Antibody mutations against a Xanthomonas colicin immunity protein

The antibody Fv covers a mostly helical surface, together with an adjoining loop, on a colicin immunity domain-containing protein from Xanthomonas. All structures here, and all gains, losses and neutral results, are computed rather than measured.

Target sequence: MKNRLGTYIDLLSGFVNGNVGALDFQKAYLEKFKKETARLDESIYNLLDAFFGDVDAYTDDQELLRENPSYYLDEKALRARASQVMSDLWNRRSARG

Starting antibody: VH: EVQLVQSGAEVKKPGASVKVSCKASGYTFTYHQMHWVRQAPGQGLEWMGRISLFRGNTNYAQKFQGRVTMTRDTSISTAYMELSRLRSDDTAVYYCARRSLGYWGQGTLVTVSS VL: QSVLTQPPSVSEAPRQRVTISCSGSSSNIGSKLVHWYQQLPGKAPKLLIYYNNFRPAGVSDRFSGSKSGTSASLAISGLQSEDEADYYCAAIDSSTYDWVFGGGTKLTVL

The predicted pose of the binder on its target:
């Protein structure tokens, strides 16, 4: 659990801080979550699963962004969402009772 | 092109069940949560629950626990919402919506009348 | 009985500016991203503003969102008759991860 959650936070931090590009982050996150087998707390799983859809919706293709603006995210939107997800994961990690 | 197409309007009697479908196209169906939201005539939006299409687990709003069932058939990219023991105040338009409620189906009117 | 509180209606003259408030708590608006939906009569809700202040492509820059503390605001400038609609704010609740909505605000352009 602790190491598992920390690996998601590390991946998010790399993207949020600009150390990892959006396309590389997208590929890494999608692969990581597809391979996720741990029994995660339901609230953590729901957060990671919701974000999985946001990451899948990222594109740098300007035609797709114009064609389906309510579906696709650009890098700026993905980074804003990733920042919120990282904050939420930190709060869950700290909120053990 | 991303589309969410819902099944047609339904008229039901109190005590019956209704099952609304939502067929998705234009994206990888299992990578996104599907949400269900309803709106009674002249009223606001009410979140009913969600299904993770990847693993199939669900979370329901407390108000609907015990009466709602959300399922999916990944082979035809279709999500379902079934509401049982219908009563007149379940008359509403039912929407499917995906990914942070960013994209909505056209809505399905369910009328419950005696 | 909505979790988020919005005024039931607002009205303003054409070409003027209006704001629609959305009041919540630390468990929703205070800690989560806020979204806004426009619902034209007889239509499904349409995403208008997401992640507090982002606009989808195709949404006019006359629409803007902001958030402060446990409150959020939608501003509409240069009001036009086609802006007449119901407007809803939404956020996730941090304890349940349920989506919660405001009660909706009917905008009338006089």
């Amino acid at each position: 659990m602790k190491n598992r959650l920390g690996t998601y936070i590390d991946l998010l931090s790399g993207f949020v801080n600009g150390n990892v590009g959006a396309l590389d982050f997208q590929k890494a996150y999608l692969e990581k979550f597809k391979k996720e087998t741990a029994r995660l707390d339901e609230s953590i799983y729901n957060l990671l699963d919701a974000f999985f859809g946001d990451v899948d919706a990222y594109t740098d293709d300007q035609e797709l962004l114009r064609e389906n603006p309510s579906y696709y995210l650009d890098e700026k939107a993905l980074r804003a969402r990733a920042s919120q997800v990282m904050s939420d994961l930190w709060n869950r990690r700290s909120a053990r009772g | 092109e991303v589309q969410l197409v819902q099944s047609g309007a339904e008229v039901k009697k109190p005590g019956a069940s209704v099952k609304v479908s939502c067929k998705a196209s234009g994206y990888t169906f299992t990578y996104h949560q599907m949400h269900w939201v309803r709106q009674a005539p002249g009223q606001g939006l009410e979140w009913m629950g969600r299904i993770s299409l990847f693993r199939g687990n669900t979370n329901y709003a407390q108000k609907f626990q015990g009466r709602v069932t959300m399922t999916r058939d990944t082979s035809i990219s279709t999500a379902y919402m079934e509401l049982s023991r219908l009563r007149s105040d379940d008359t509403a338009v039912y929407y499917c919506a995906r990914r942070s409620l960013g994209y909505w189906g056209q809505g399905t009117l369910v009328t419950v009348s005696s | 009985q909505s979790v988020l509180t919005q005024p039931p209606s607002v009205s303003e003259a054409p070409r003027q500016r209006v704001t629609i408030s959305c009041s919540g708590s630390s468990s929703n608006i205070g800690s989560k991203l806020v979204h806004w939906y426009q619902q034209l009569p007889g239509k499904a809700p349409k995403l208008l503003i997401y992640y507090n202040n982002f606009r989808p492509a195709g949404v006019s820059d006359r629409f803007s969102g902001s958030k402060s503390g446990t409150s959020a605001s939608l501003a509409i400038s240069g009001l036009q008759s086609e802006d007449e609609a119901d407007y809803y704010c939404a956020a996730i609740d941090s304890s349940t991860y349920d989506w919660v909505f405001g009660g909706g605000t009917k905008l009338t352009v006089l």

Numbering is sequential along each chain. Each mutant is made from and compared with the reference, the best design so far, which is initially the starting antibody.

Heavy-chain R55D, in CDR-H2, is predicted to be very damaging. The arginine hydrogen-bonds to the backbone of target E36 and rests against target Y45. A short, negative aspartate probably can do neither, although the mutant cannot be placed reliably enough to read its contacts.

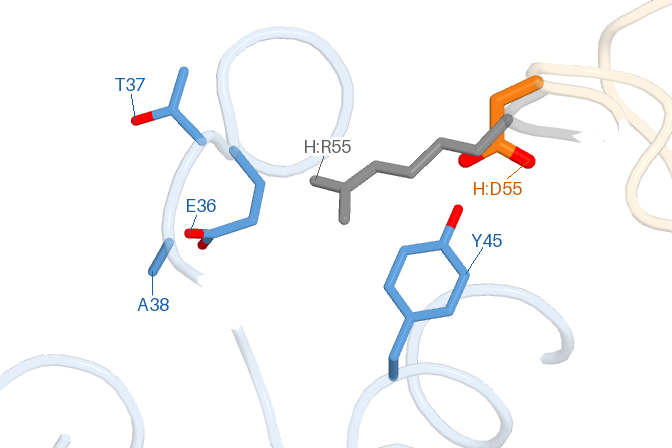
Heavy-chain R55D overlaid on the reference pose near target E36 and Y45, with the old side chain gray, the new one orange and target residues blue. Only one of the repeated predictions is pictured each time, with dashes for its possible hydrogen bonds; the description keeps to bonds found in a majority of the models.

With light-chain L33E, in CDR-L1, predicted affinity decreases sharply. The leucine lies against target Q84, whereas the mutant has no dependable modelled position. A charge may be costly where a nonpolar side chain covers the helix.

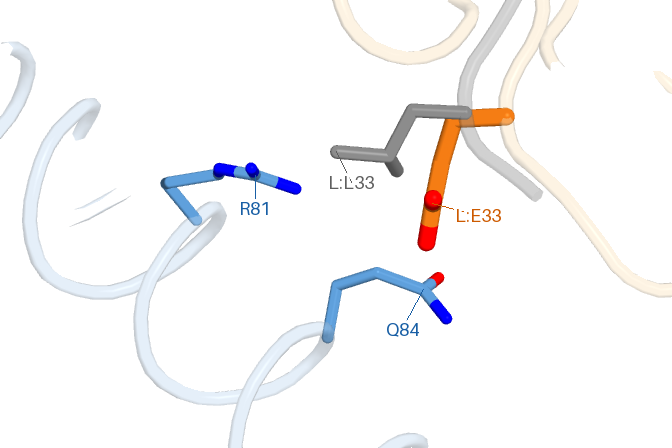
Light-chain L33E overlaid on the reference pose, with target R81 and Q84.

Light-chain K32R, also in CDR-L1, sends computed binding far down. The lysine forms a salt bridge with target D88. Arginine keeps the charge, so charge alone appears insufficient. Its broader tip may fit poorly, but the mutant complex is too uncertain to tell.

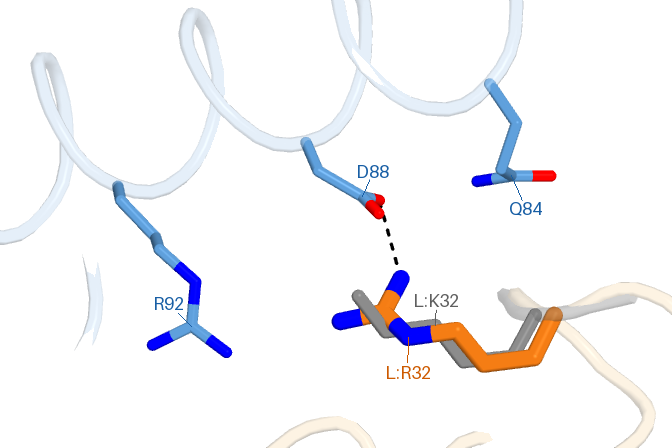
Light-chain K32R beside target Q84, D88 and R92.

Light-chain L33H is predicted to be strongly damaging. No trustworthy binding geometry emerges. A rigid, polar ring is plausibly a poor substitute for leucine's aliphatic surface against target Q84.

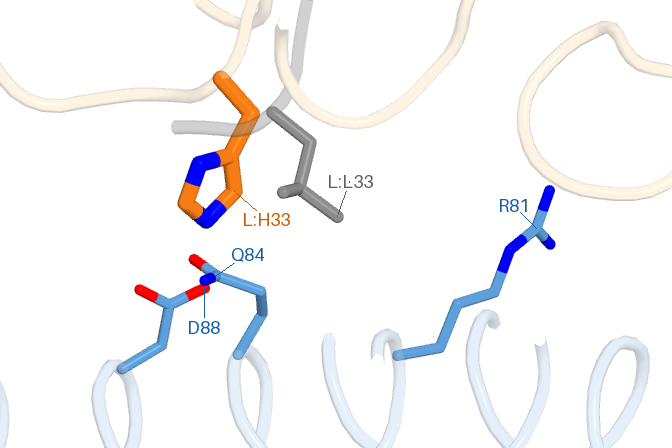
Light-chain L33H with target R81, Q84 and D88.

For light-chain F54E, in CDR-L2, computed binding goes down steeply. The phenylalanine covers target K76, A77 and A80, where alanine methyl groups and the lysine's hydrocarbon stem offer a nonpolar patch. The mutant's placement is unresolved, but losing that cover probably outweighs any attraction between glutamate and lysine.

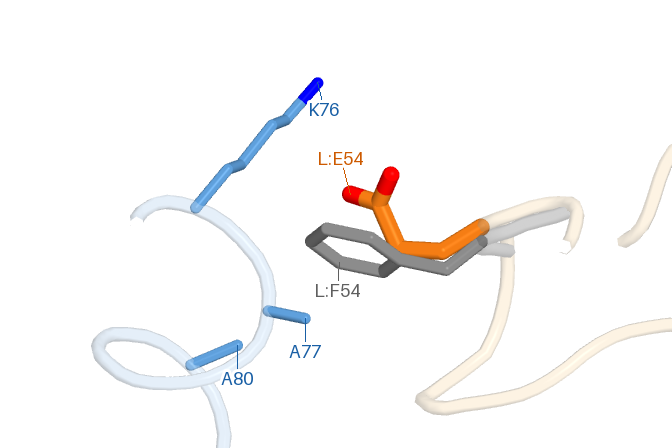
Light-chain F54E with target K76, A77 and A80.

Light-chain K32Q brings a large increase in predicted affinity and becomes the reference. A neutral hydrogen bond replaces the salt bridge to target D88, which also gains a hydrogen bond from light-chain Y97. Further away, heavy-chain R50 and F54 gain packing, while heavy-chain Q33, S52 and R98 lose contacts. Since glutamine outperforms both lysine and arginine, a shorter, uncharged donor seems to suit this site.

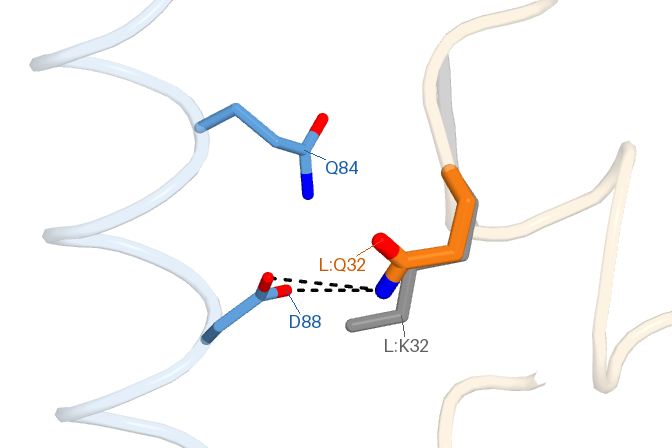
Light-chain K32Q beside target Q84 and D88.

Heavy-chain S100H, in CDR-H3, is predicted to be tolerated, without enough change to replace the reference. The serine's hydrogen bond to target D54 disappears, and histidine only grazes target S70 and L73. That bond apparently contributes little.

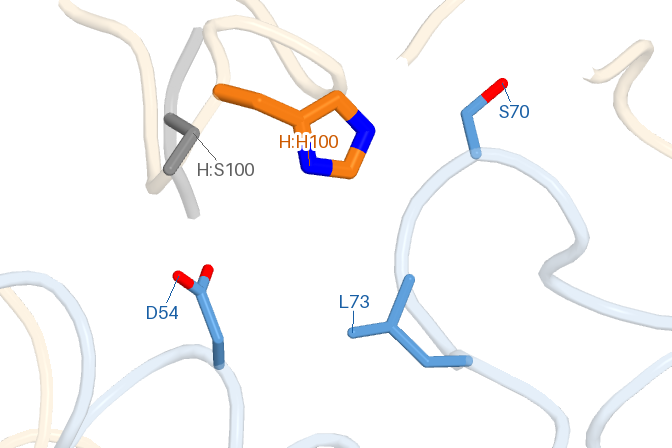
Heavy-chain S100H with target D54, S70 and L73.

Predicted affinity decreases greatly with light-chain L33S. In the reference, leucine lies against target R81 and Q84. Serine hydrogen-bonds to Q84 instead, and light-chain Y51, F54 and P56 lose some packing too. Together with the glutamate and histidine results, this suggests that the position needs nonpolar bulk, which a new hydrogen bond cannot replace.

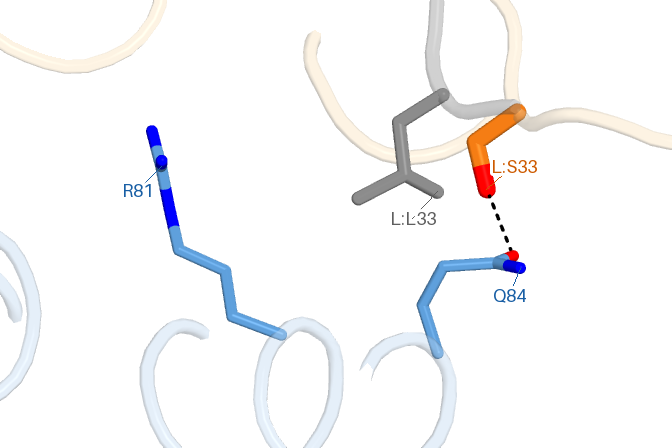
Light-chain L33S with target R81 and Q84.

Heavy-chain S52T, in CDR-H2, leaves computed binding about level and is not kept. Serine hydrogen-bonds to target D49, while threonine simply leans against it. Heavy-chain Q33 regains a bond to the backbone of target N46 as other contacts lapse, so the small changes may cancel.

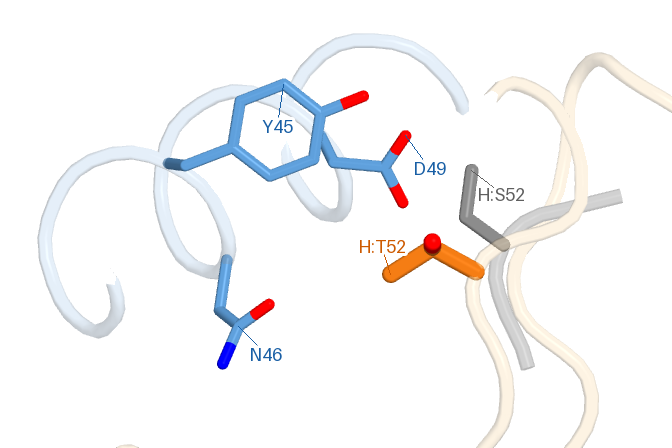
Heavy-chain S52T near target Y45, N46 and D49.

Light-chain Y51Q, in CDR-L2, is predicted to be highly damaging. The tyrosine sits against target A77 and R81, and glutamine exchanges this for a hydrogen bond to the A77 backbone. Broad contact with this helix again seems worth more than a polar bond.

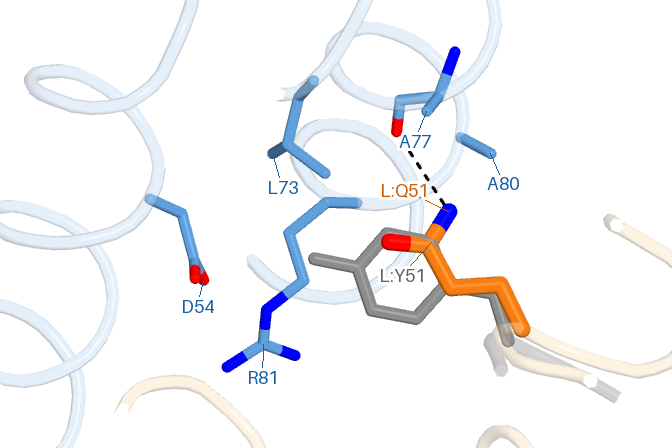
Light-chain Y51Q with target L73, A77, A80 and R81.

With heavy-chain R99Y, in CDR-H3, predicted affinity is essentially unchanged, and the reference stands. Arginine hydrogen-bonds to the backbone of target Y71 and contacts both that residue and target L73. Tyrosine instead meets target A50 and bonds to target R81, while heavy-chain R98 picks up contact with Y71. The two arrangements appear comparably useful.

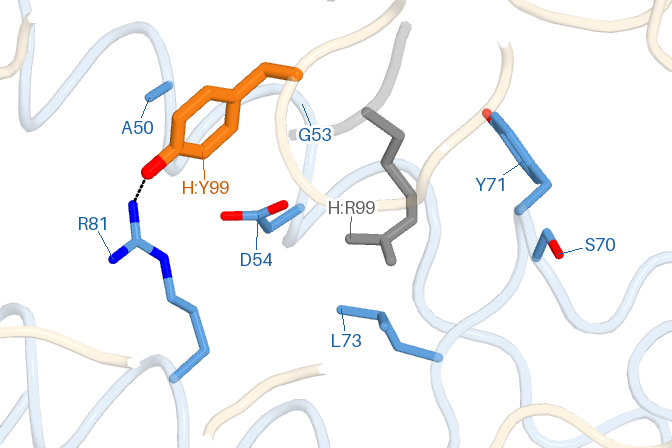
Heavy-chain R99Y among target A50, Y71, L73 and R81.

Heavy-chain H32Q, in CDR-H1, is predicted to be advantageous and is carried forward. Both side chains touch target G53 and Y71 and hydrogen-bond to target D56 and Y71. Nearby, heavy-chain R99 shifts its packing from target Y71 to G53 and D54, and some other contacts are lost. The contacts do not clearly explain the gain.

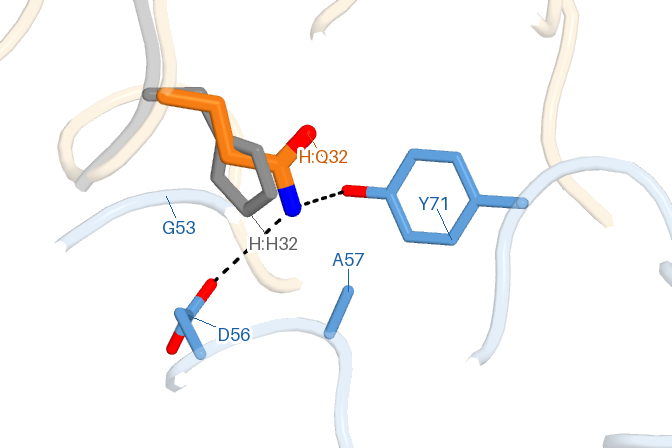
Heavy-chain H32Q with target G53, D56 and Y71.

Computed binding goes up with heavy-chain L101P, in CDR-H3, which joins the reference. Leucine makes no consistent contact, whereas proline nestles against the target loop from S70 to L73. Neighbouring heavy-chain G102 gains a backbone-to-backbone hydrogen bond with target S70. Proline restricts the backbone and may hold CDR-H3 in a matching shape. The predicted gain comes even though heavy-chain Q32 loses its hydrogen bonds and heavy-chain R99 approaches the similarly charged target R81.

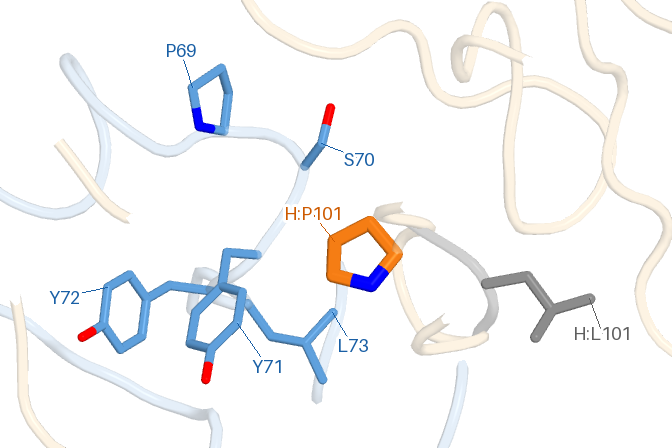
Heavy-chain L101P with target P69 through L73, the previous binder overlaid on the new pose.

Light-chain Y97V, in CDR-L3, is predicted to be neutral and is not adopted. Tyrosine contacts target S43 and L47 and both touches and hydrogen-bonds to target D88 and R92. Valine meets only target N46 and L47. The tyrosine's polar bonds may add little over those the same groups could make with water.

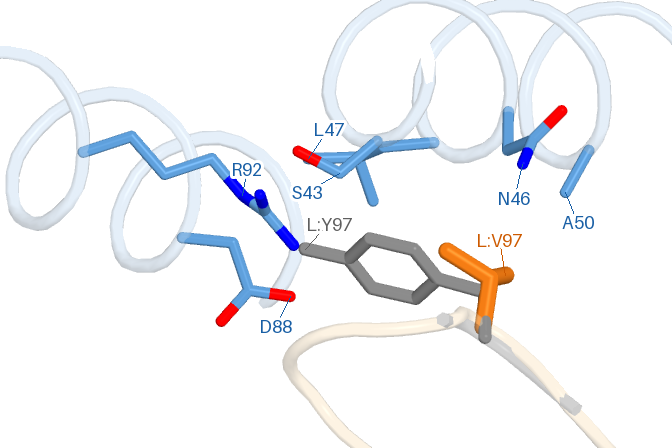
Light-chain Y97V near target S43, N46, L47, D88 and R92.

Light-chain F54W decreases predicted affinity, so phenylalanine stays. Tryptophan retains contact with target K76 and A77 but loses A80. Light-chain Q32 also loses a hydrogen bond to target Q84, and light-chain Y50 and heavy-chain Y103 lose packing. The larger ring probably fits this patch less well, though it preserves nonpolar character that glutamate lacks.

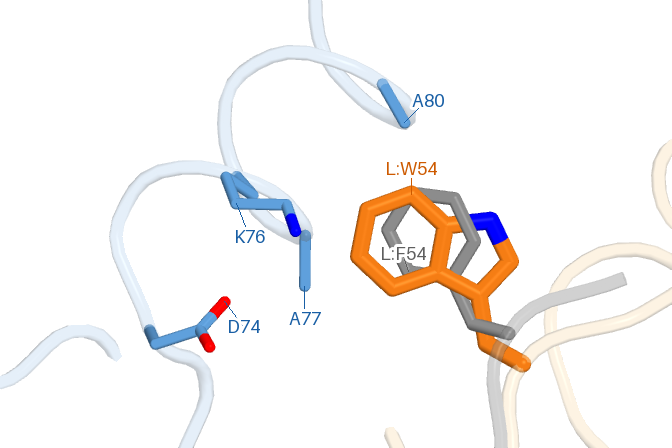
Light-chain F54W with target K76, A77 and A80.

The best design overall combines light-chain K32Q with heavy-chain H32Q and L101P. Its predicted binding is far better than that of the starting antibody, and its interface is modelled with confidence.

Final antibody: VH: EVQLVQSGAEVKKPGASVKVSCKASGYTFTYQQMHWVRQAPGQGLEWMGRISLFRGNTNYAQKFQGRVTMTRDTSISTAYMELSRLRSDDTAVYYCARRSPGYWGQGTLVTVSS VL: QSVLTQPPSVSEAPRQRVTISCSGSSSNIGSQLVHWYQQLPGKAPKLLIYYNNFRPAGVSDRFSGSKSGTSASLAISGLQSEDEADYYCAAIDSSTYDWVFGGGTKLTVL

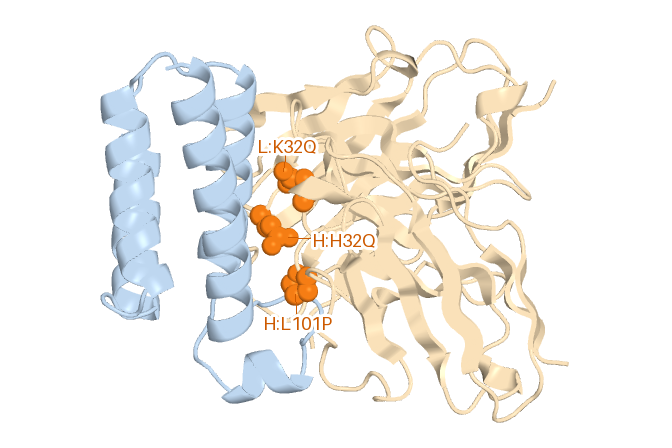
The final complex, with the target pale blue, the binder pale orange and the mutated side chains as orange spheres.

Along the target helix from K76 to Q84, the predictions favor well-fitted nonpolar and aromatic side chains: light-chain L33, Y51 and F54. Beside them, at light-chain position 32, they favor a neutral amide over a positive charge facing target D88. On the heavy chain they favor glutamine at position 32, against target G53, and proline at 101, against the target loop from S70 to L73. Heavy-chain position 55 does much better with a long arginine that reaches the target backbone than with aspartate.

Heavy-chain positions 52, 99 and 100 and light-chain position 97 each tolerate the one substitution tried. The predictions argue against replacing the light-chain packing residues with polar or charged ones, enlarging light-chain F54, or choosing a residue only because its charge opposes a nearby target charge.